The target is a tRNA/tmRNA/rRNA uracil-C5-methylase of the TrmA/RlmC/RlmD family from Sphingomonadales, possibly just one domain of it. The site spans helices that mix nonpolar side chains with arginines, along with neighboring loops. The binder is a 63-residue minibinder with three helices.

The target's sequence is: MIEAAWGSPIEVERRRRIRLAVWAYAYEFLDVSLVSDHRFDEEAQLVDLKVSTGHRQLDAFFRKHFQAYTGQWVRSHPDLRRLAAYTQAVVDGFQAQKAP

The binder starts as: MSEQEIANLALDIKVFYESEFGEPPESKEEFIKYARELLKKEGIDLSDPKKIKYLEKVLKKFF

The two are predicted to dock like this:
């Protein structure tokens, strides 16, 4: 695994890819919009598939399945169980902020 | 920083923790301490106590 400092190009690409996967999972599986379509599309267009993030399976997954303007590629994610757990935590946190 | 951005920051910290240690944090207390130290080290300023509390609330949801 390539160790990458906070804010470095590799770390930023890792963050972008996991954010997109989480947002897509929420939309596709939970019927929850964590971000607007515009924000999703903006972040999706910044994806650089040529970057190797240090996770070979996820790098290959993104190169094969990622498409901007849709979240449907997330259905092919190699670790949906872990992705679901990440996504539920974010959804719960976001929804808890709206409680009185 | 918006509520959505704070929730995204919590996710970023979780992912960064796992990339650094190769495993998830073992406790809420350890993870919150790590996050606070990371924010300080990297100069990420959430000066509003309510935003810090919200970040911690989201971090706890990973358990």
């Amino acid at each position: 695994m390539i160790e990458a400092a906070w804010g470095s190009p590799i770390e930023v690409e890792r963050r972008r890819r996991i954010r997109l996967a989480v947002w897509a999972y929420a939309y596709e599986f939970l019927d929850v919009s964590l971000v607007s379509d515009h924000r999703f599309d903006e972040e999706a267009q910044l994806v650089d598939l040529k970057v190797s993030t240090g996770h070979r399976q996820l790098d290959a997954f993104f190169r094969k399945h990622f498409q901007a303007y849709t979240g449907q590629w997330v259905r092919s994610h190699p670790d949906l169980r872990r992705l679901a757990a990440y996504t539920q935590a974010v959804v719960d946190g976001f929804q808890a902020q709206k409680a009185p | 920083m918006s509520e959505q951005e704070i929730a995204n920051l919590a996710l970023d910290i979780k992912v960064f923790y796992e990339s650094e240690f190769g495993e998830p944090p073992e406790s809420k207390e350890e993870f919150i301490k790590y996050a606070r130290e990371l924010l300080k080290k990297e100069g990420i300023d959430l000066s509003d106590p309510k935003k810090i509390k919200y970040l911690e609330k989201v971090l706890k949801k990973f358990f």

Each effect described here rests on how a structure prediction model scores the interface, so structures and outcomes alike are computed, not measured. Every step mutates the binder and is compared with the running best.

What happens when Q4E and K57M are made in the starting design? Q4, in the binder's first helix, rests on the target's V35, while K57, in the third, only grazes the target's A96. Predicted affinity is higher, and this becomes the running best. E4 keeps the V35 contact, M57 lies against the target's G93 and A96, and the binder's E5 gains a salt bridge to the target's R19. Methionine plausibly suits that small nonpolar patch better than lysine, though the two mutations cannot be credited separately.

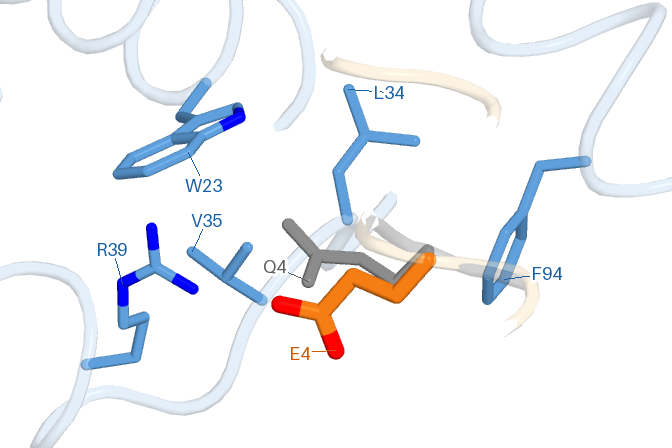
Q4E beside the target's W23, V35 and R39, with the old side chain gray, the new one orange and target residues blue. These views use one predicted model apiece and draw its polar contacts as dashes; the text counts only contacts that most of the models share.

What does A7L do? A7, in the first helix, just reaches the target's V90. The variant is superior by the score, so L7 is carried forward. Leucine contacts the target's V90, G93 and F94, although the binder's E5 loses its salt bridges and its V58 leaves G93. The larger side chain probably fills nonpolar space that alanine leaves open.

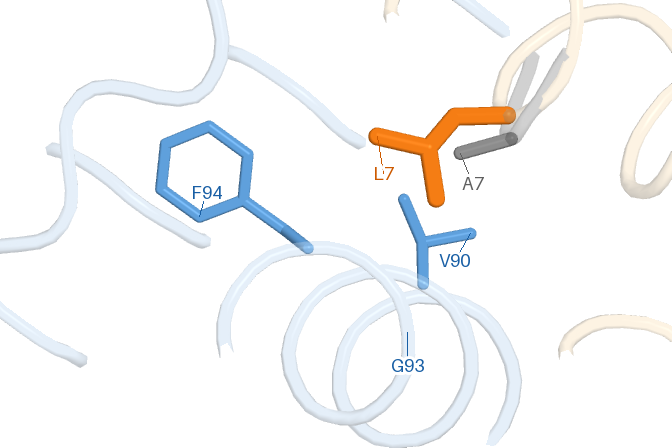
A7L with the target's V90, G93 and F94.

How do E4Q and D12I fare together? E4 touches the target's V35 and now pairs with its R39. D12, midway along the first helix, lies against the target's W6 and R15 and forms salt bridges with R15 and R19. Predicted affinity is far lower, and the model cannot place the binder reliably. Both mutations remove negative charge facing arginines. D12I is the likelier cause, since the starting design binds in the model with Q4.

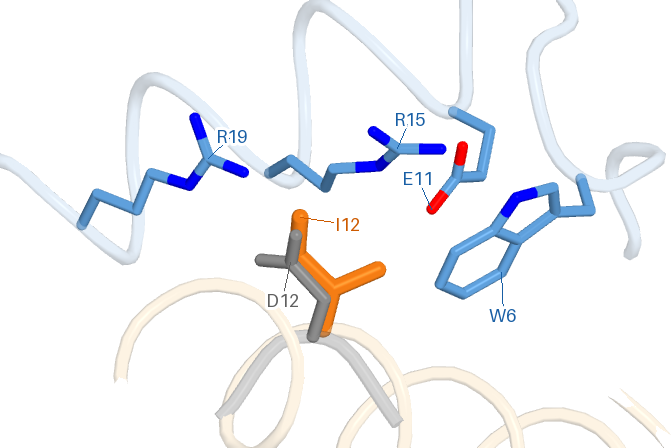
D12I, laid onto the earlier design's pose, with the target's W6, R15 and R19.

What comes of V15T with E20V? Both are in the first helix, where V15 touches the target's I18 and Y86 and E20 has no lasting target contact. By the score the pair is far inferior, with no dependable binding arrangement. One mutation adds polarity at the interface and the other removes a charge outside it, and this step cannot separate them.

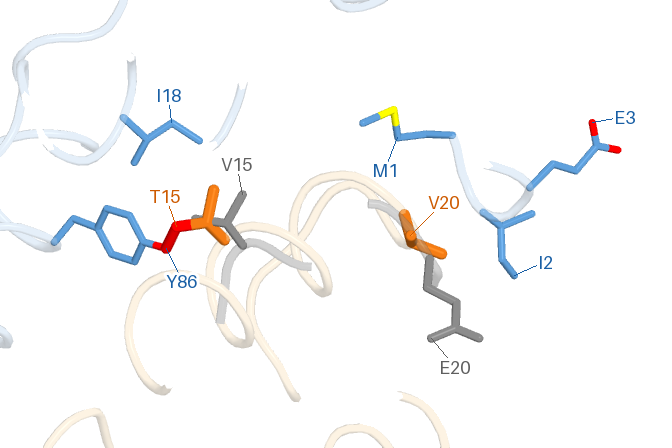
V15T and E20V with the target's M1, I2, E3, I18 and Y86.

And V15T alone? The same valine, against the target's I18 and Y86, trades a methyl group for a hydroxyl. Predicted affinity is again far lower, and the placement is uncertain. V15T is thus enough to cause the drop in this sequence, perhaps because it weakens a nonpolar contact.

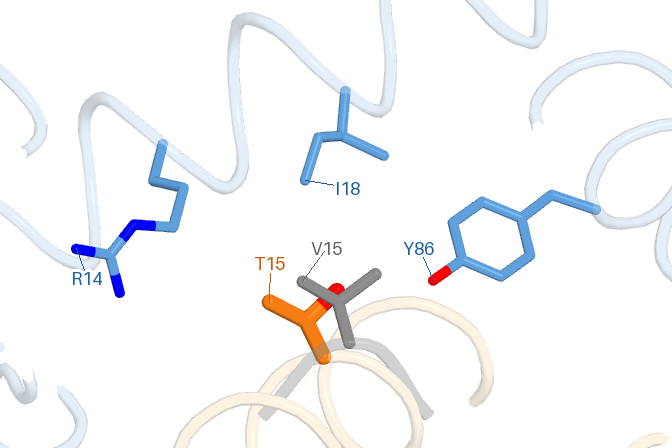
V15T, laid onto the earlier design's pose, with the target's R14, I18 and Y86.

What is the effect of E4H and L11M? E4 contacts the target's V35 and R39, while L11, in the first helix, nestles among the target's I18, R19, V22, Y86 and V90. The result is far inferior by the score, and no reliable complex emerges. Flexible methionine may fit this hollow less well than branched leucine, but the loss of the acid at position 4 could also contribute.

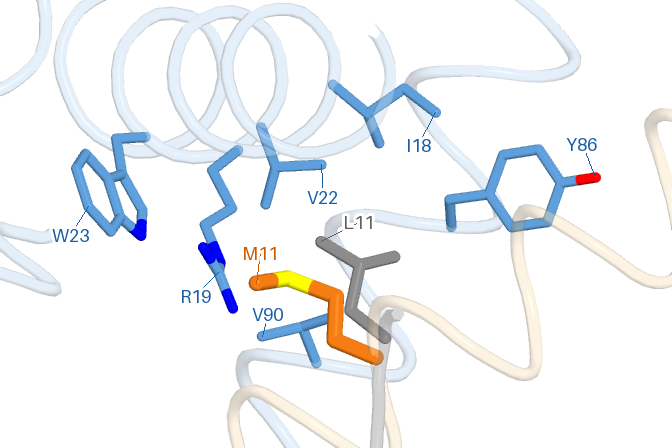
L11M among the target's I18, R19, V22, Y86 and V90.

How does the design respond to I44T and K61R? I44, in a binder loop, leans on the target's W6, and K61, in the third helix, on the target's A89 and D92. Predicted affinity is lower. R61 keeps both of lysine's partners, whereas T44 has no steady hold on the target. That points to less nonpolar cover for W6 as the cost, though neither mutation is tested alone.

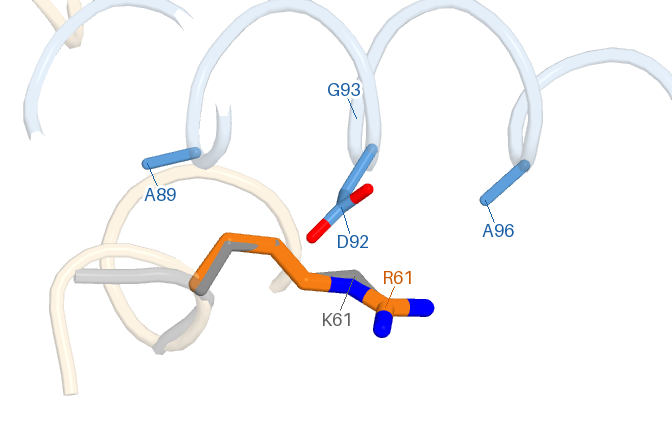
K61R with the target's A89, D92, G93 and A96.

What follows from D12E? Aspartate here touches the target's W6 and bridges its R15 and R19. The variant is far inferior by the score, and the model finds no convincing placement. Glutamate keeps the charge but adds a methylene, so the site appears to need aspartate's short reach as well as its acid group.

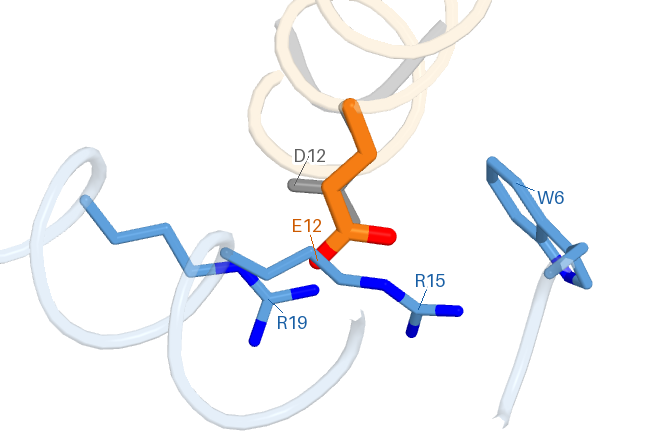
D12E, laid onto the earlier design's pose, with the target's W6, R15 and R19.

Where do F16Y and Y34F lead? F16, in the first helix, sits against the target's A5, W6 and E11, while Y34, in the second, makes no regular target contact. Predicted affinity ends up far lower. Y16 retains only W6, and F34 stays off the interface. The reduced contact may matter, but removing the hydroxyl at position 34 could also alter the binder's own structure.

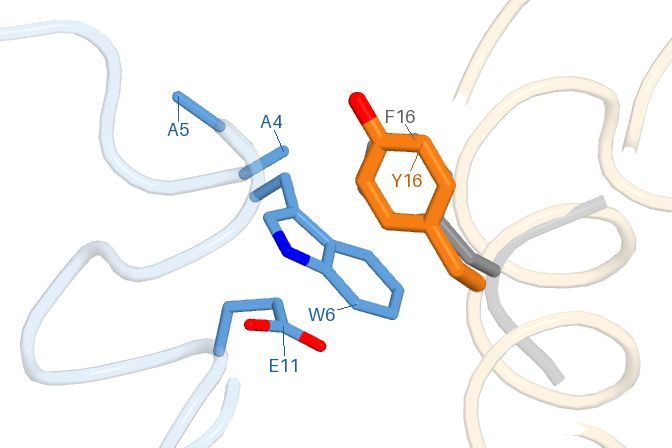
F16Y with the target's A4, A5, W6 and E11.

What about E3N together with V15T? E3, near the start of the first helix, touches the target's Q97, and V15 its I18 and Y86. This design is superior by the score, and both mutations enter the running best. N3 adds a hydrogen bond to Q97, T15 touches only I18, and the binder's E4 loses its bridge to the target's R39. Asparagine's neutral amide may be a good partner for glutamine. Since V15T alone is so costly, E3N seems to change how threonine is tolerated, although the contacts do not show how.

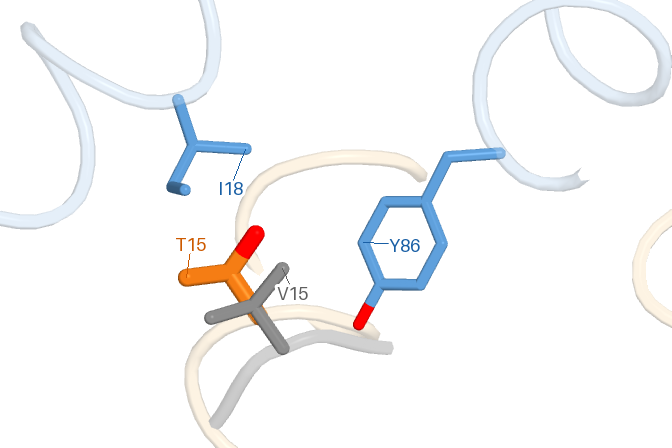
V15T with the target's I18 and Y86.

What do F16R and K60R bring? F16 contacts the target's A5, W6 and E11, while K60, in the third helix, has no stable partner on the target. Predicted affinity is lower. R16 stays against W6, forms a salt bridge with E11 and hydrogen bonds to the backbone of the target's A4, and R60 remains unengaged. The binder gains links from E4 to the target's R39 and from T15 to its R14, but N8 lets go of the target's W23 and I13 leaves W6. The new polar contacts apparently do not outweigh those losses.

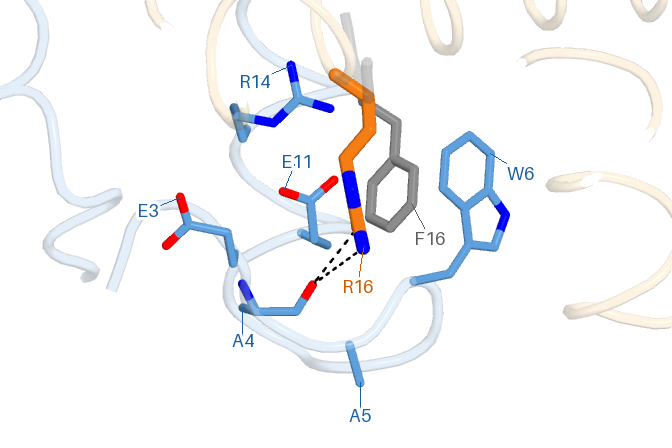
F16R with the target's A4, A5, W6, E11 and R14.

How does S19M turn out? S19, late in the first helix, only brushes the target's M1 and R14. The score rates the variant far inferior, and its position on the target is unresolved. There may be too little room for a long side chain, but no reliable structure confirms this.

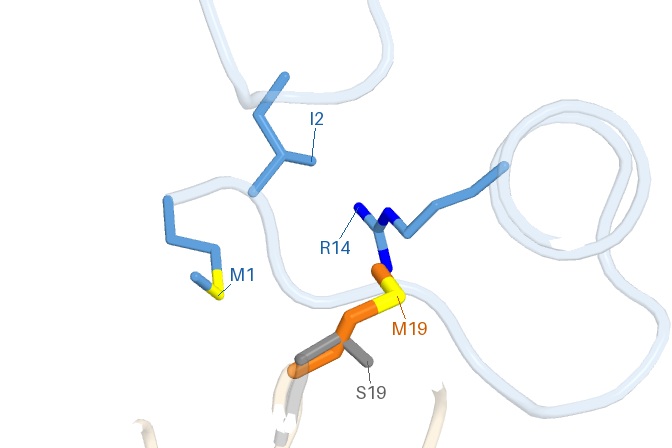
S19M, laid onto the earlier design's pose, with the target's M1, I2 and R14.

What does F16R do by itself? It replaces the ring that meets the target's A5, W6 and E11. Predicted affinity is far lower. R16 touches W6 and pairs with E11, but the A5 contact goes, the binder's I13 leaves W6, and its L7 leaves the target's V90. A salt bridge alone seems a poor substitute for these nonpolar contacts.

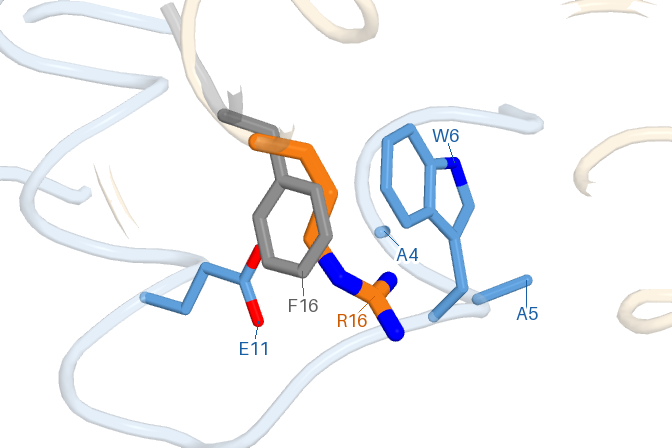
F16R with the target's A4, A5, W6 and E11.

And F16R combined with E42N? F16 and E42, the latter in the second helix, both touch the target's W6, and F16 also meets its A5 and E11. Predicted affinity is about the same, and the running best stays. N42 keeps W6, while R16 contacts the target's E3, W6 and E11, with a salt bridge to E11 and a hydrogen bond to the A4 backbone. E42N appears to offset the cost of F16R. The contacts closely resemble those of the variant with F16R and K60R, however, so they do not explain why.

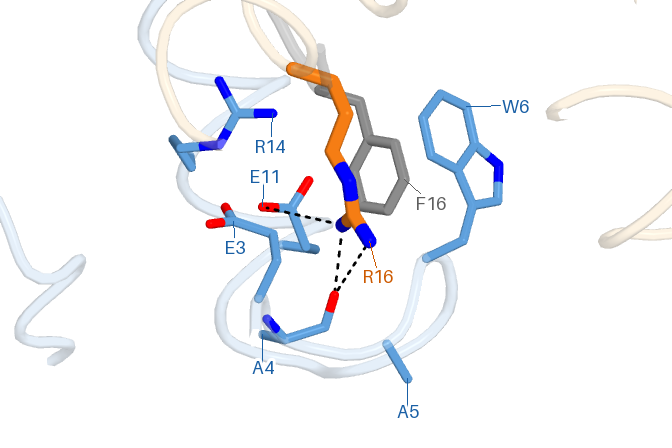
F16R with the target's E3, A4, W6, E11 and R14.

What results from I44F and F62W? Loop residue I44 touches the target's W6, and F62, in the third helix, rests on the target's Y86 and A89. The design is far inferior by the score. F44 still meets W6, but W62 exchanges Y86 for the target's V90. The binder's I13 also loses W6, and its Y54 no longer lies against the target's G93. The extra bulk at one or both positions probably displaces neighboring contacts.

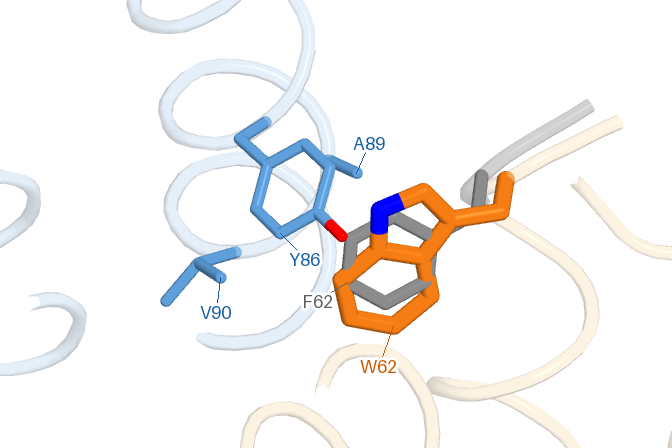
F62W with the target's Y86, A89 and V90.

How does F16R behave alongside P24L? F16 lies on the target's A5, W6 and E11, and P24 is in a binder loop with no steady target contact. Predicted affinity comes out far lower. R16 touches W6 and bridges to E11, and L24 stays off the interface. The binder's I13 loses W6 and its M57 loses the target's G93. This resembles F16R alone, so P24L offers no evident compensation.

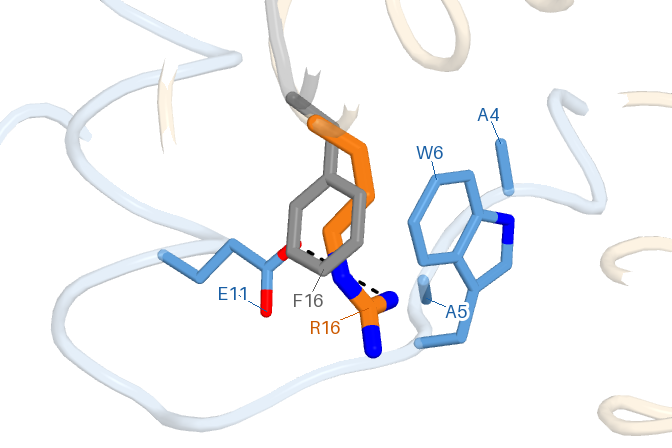
F16R with the target's A4, A5, W6 and E11.

What happens with K14A and F16Y? K14, in the first helix, lies along the target's Y86, and F16 against its A5, W6 and E11. The score is essentially level, leaving the running best in place. The backbone of A14 hydrogen bonds to Y86, and Y16 keeps all three partners while adding a hydrogen bond to the W6 backbone. The binder's F63 gains Y86 as its M57 loses the target's G93. Tyrosine can evidently fit in this context, with gains and losses that seem to balance.

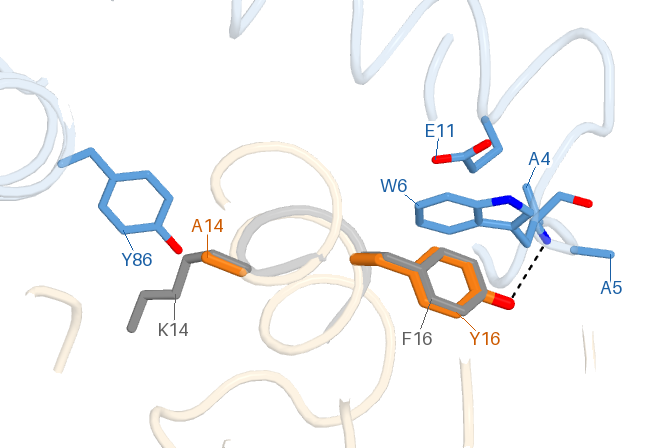
F16Y and K14A with the target's A5, W6, E11 and Y86.

The best design overall comes from the step that pairs E3N with V15T, and it also carries Q4E, A7L and K57M. It is far superior to the start by the score, and its interface is predicted with confidence.

Its sequence is: MSNEEILNLALDIKTFYESEFGEPPESKEEFIKYARELLKKEGIDLSDPKKIKYLEMVLKKFF

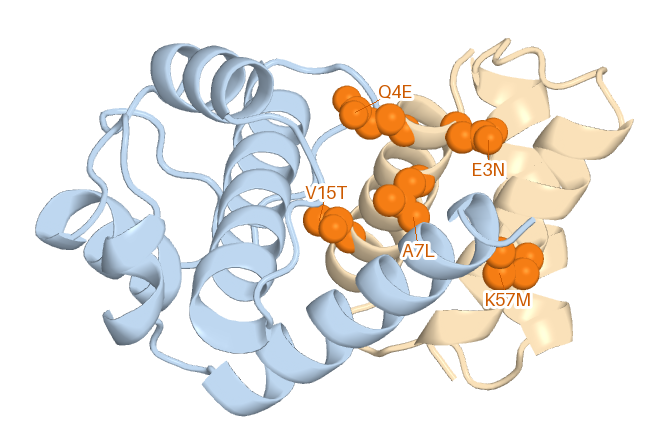
The whole final complex, with the target pale blue, the binder pale orange and side chains that differ from the start as orange spheres.

What does this target want from a binder? The predictions favor a first helix with leucine at position 7 against the target's V90, G93 and F94, leucine at 11 in the hollow by its I18, V22 and Y86, and aspartate at 12 facing its R15 and R19. They favor nonpolar cover for the target's W6 from the binder's L9, I13, F16, L38 and I44. In the third helix, the binder's Y54, M57, K61 and F62 cover the target's surface from Y86 to Q97. Asparagine at 3, glutamate at 4 and methionine at 57 belong to favored pairs of mutations but are untested alone.

The predictions argue against lengthening D12, placing methionine at 19, or enlarging I44 and F62 together. Threonine at 15 is favored only alongside N3, and arginine at 16 breaks even only with N42, so neither should be borrowed without its partner.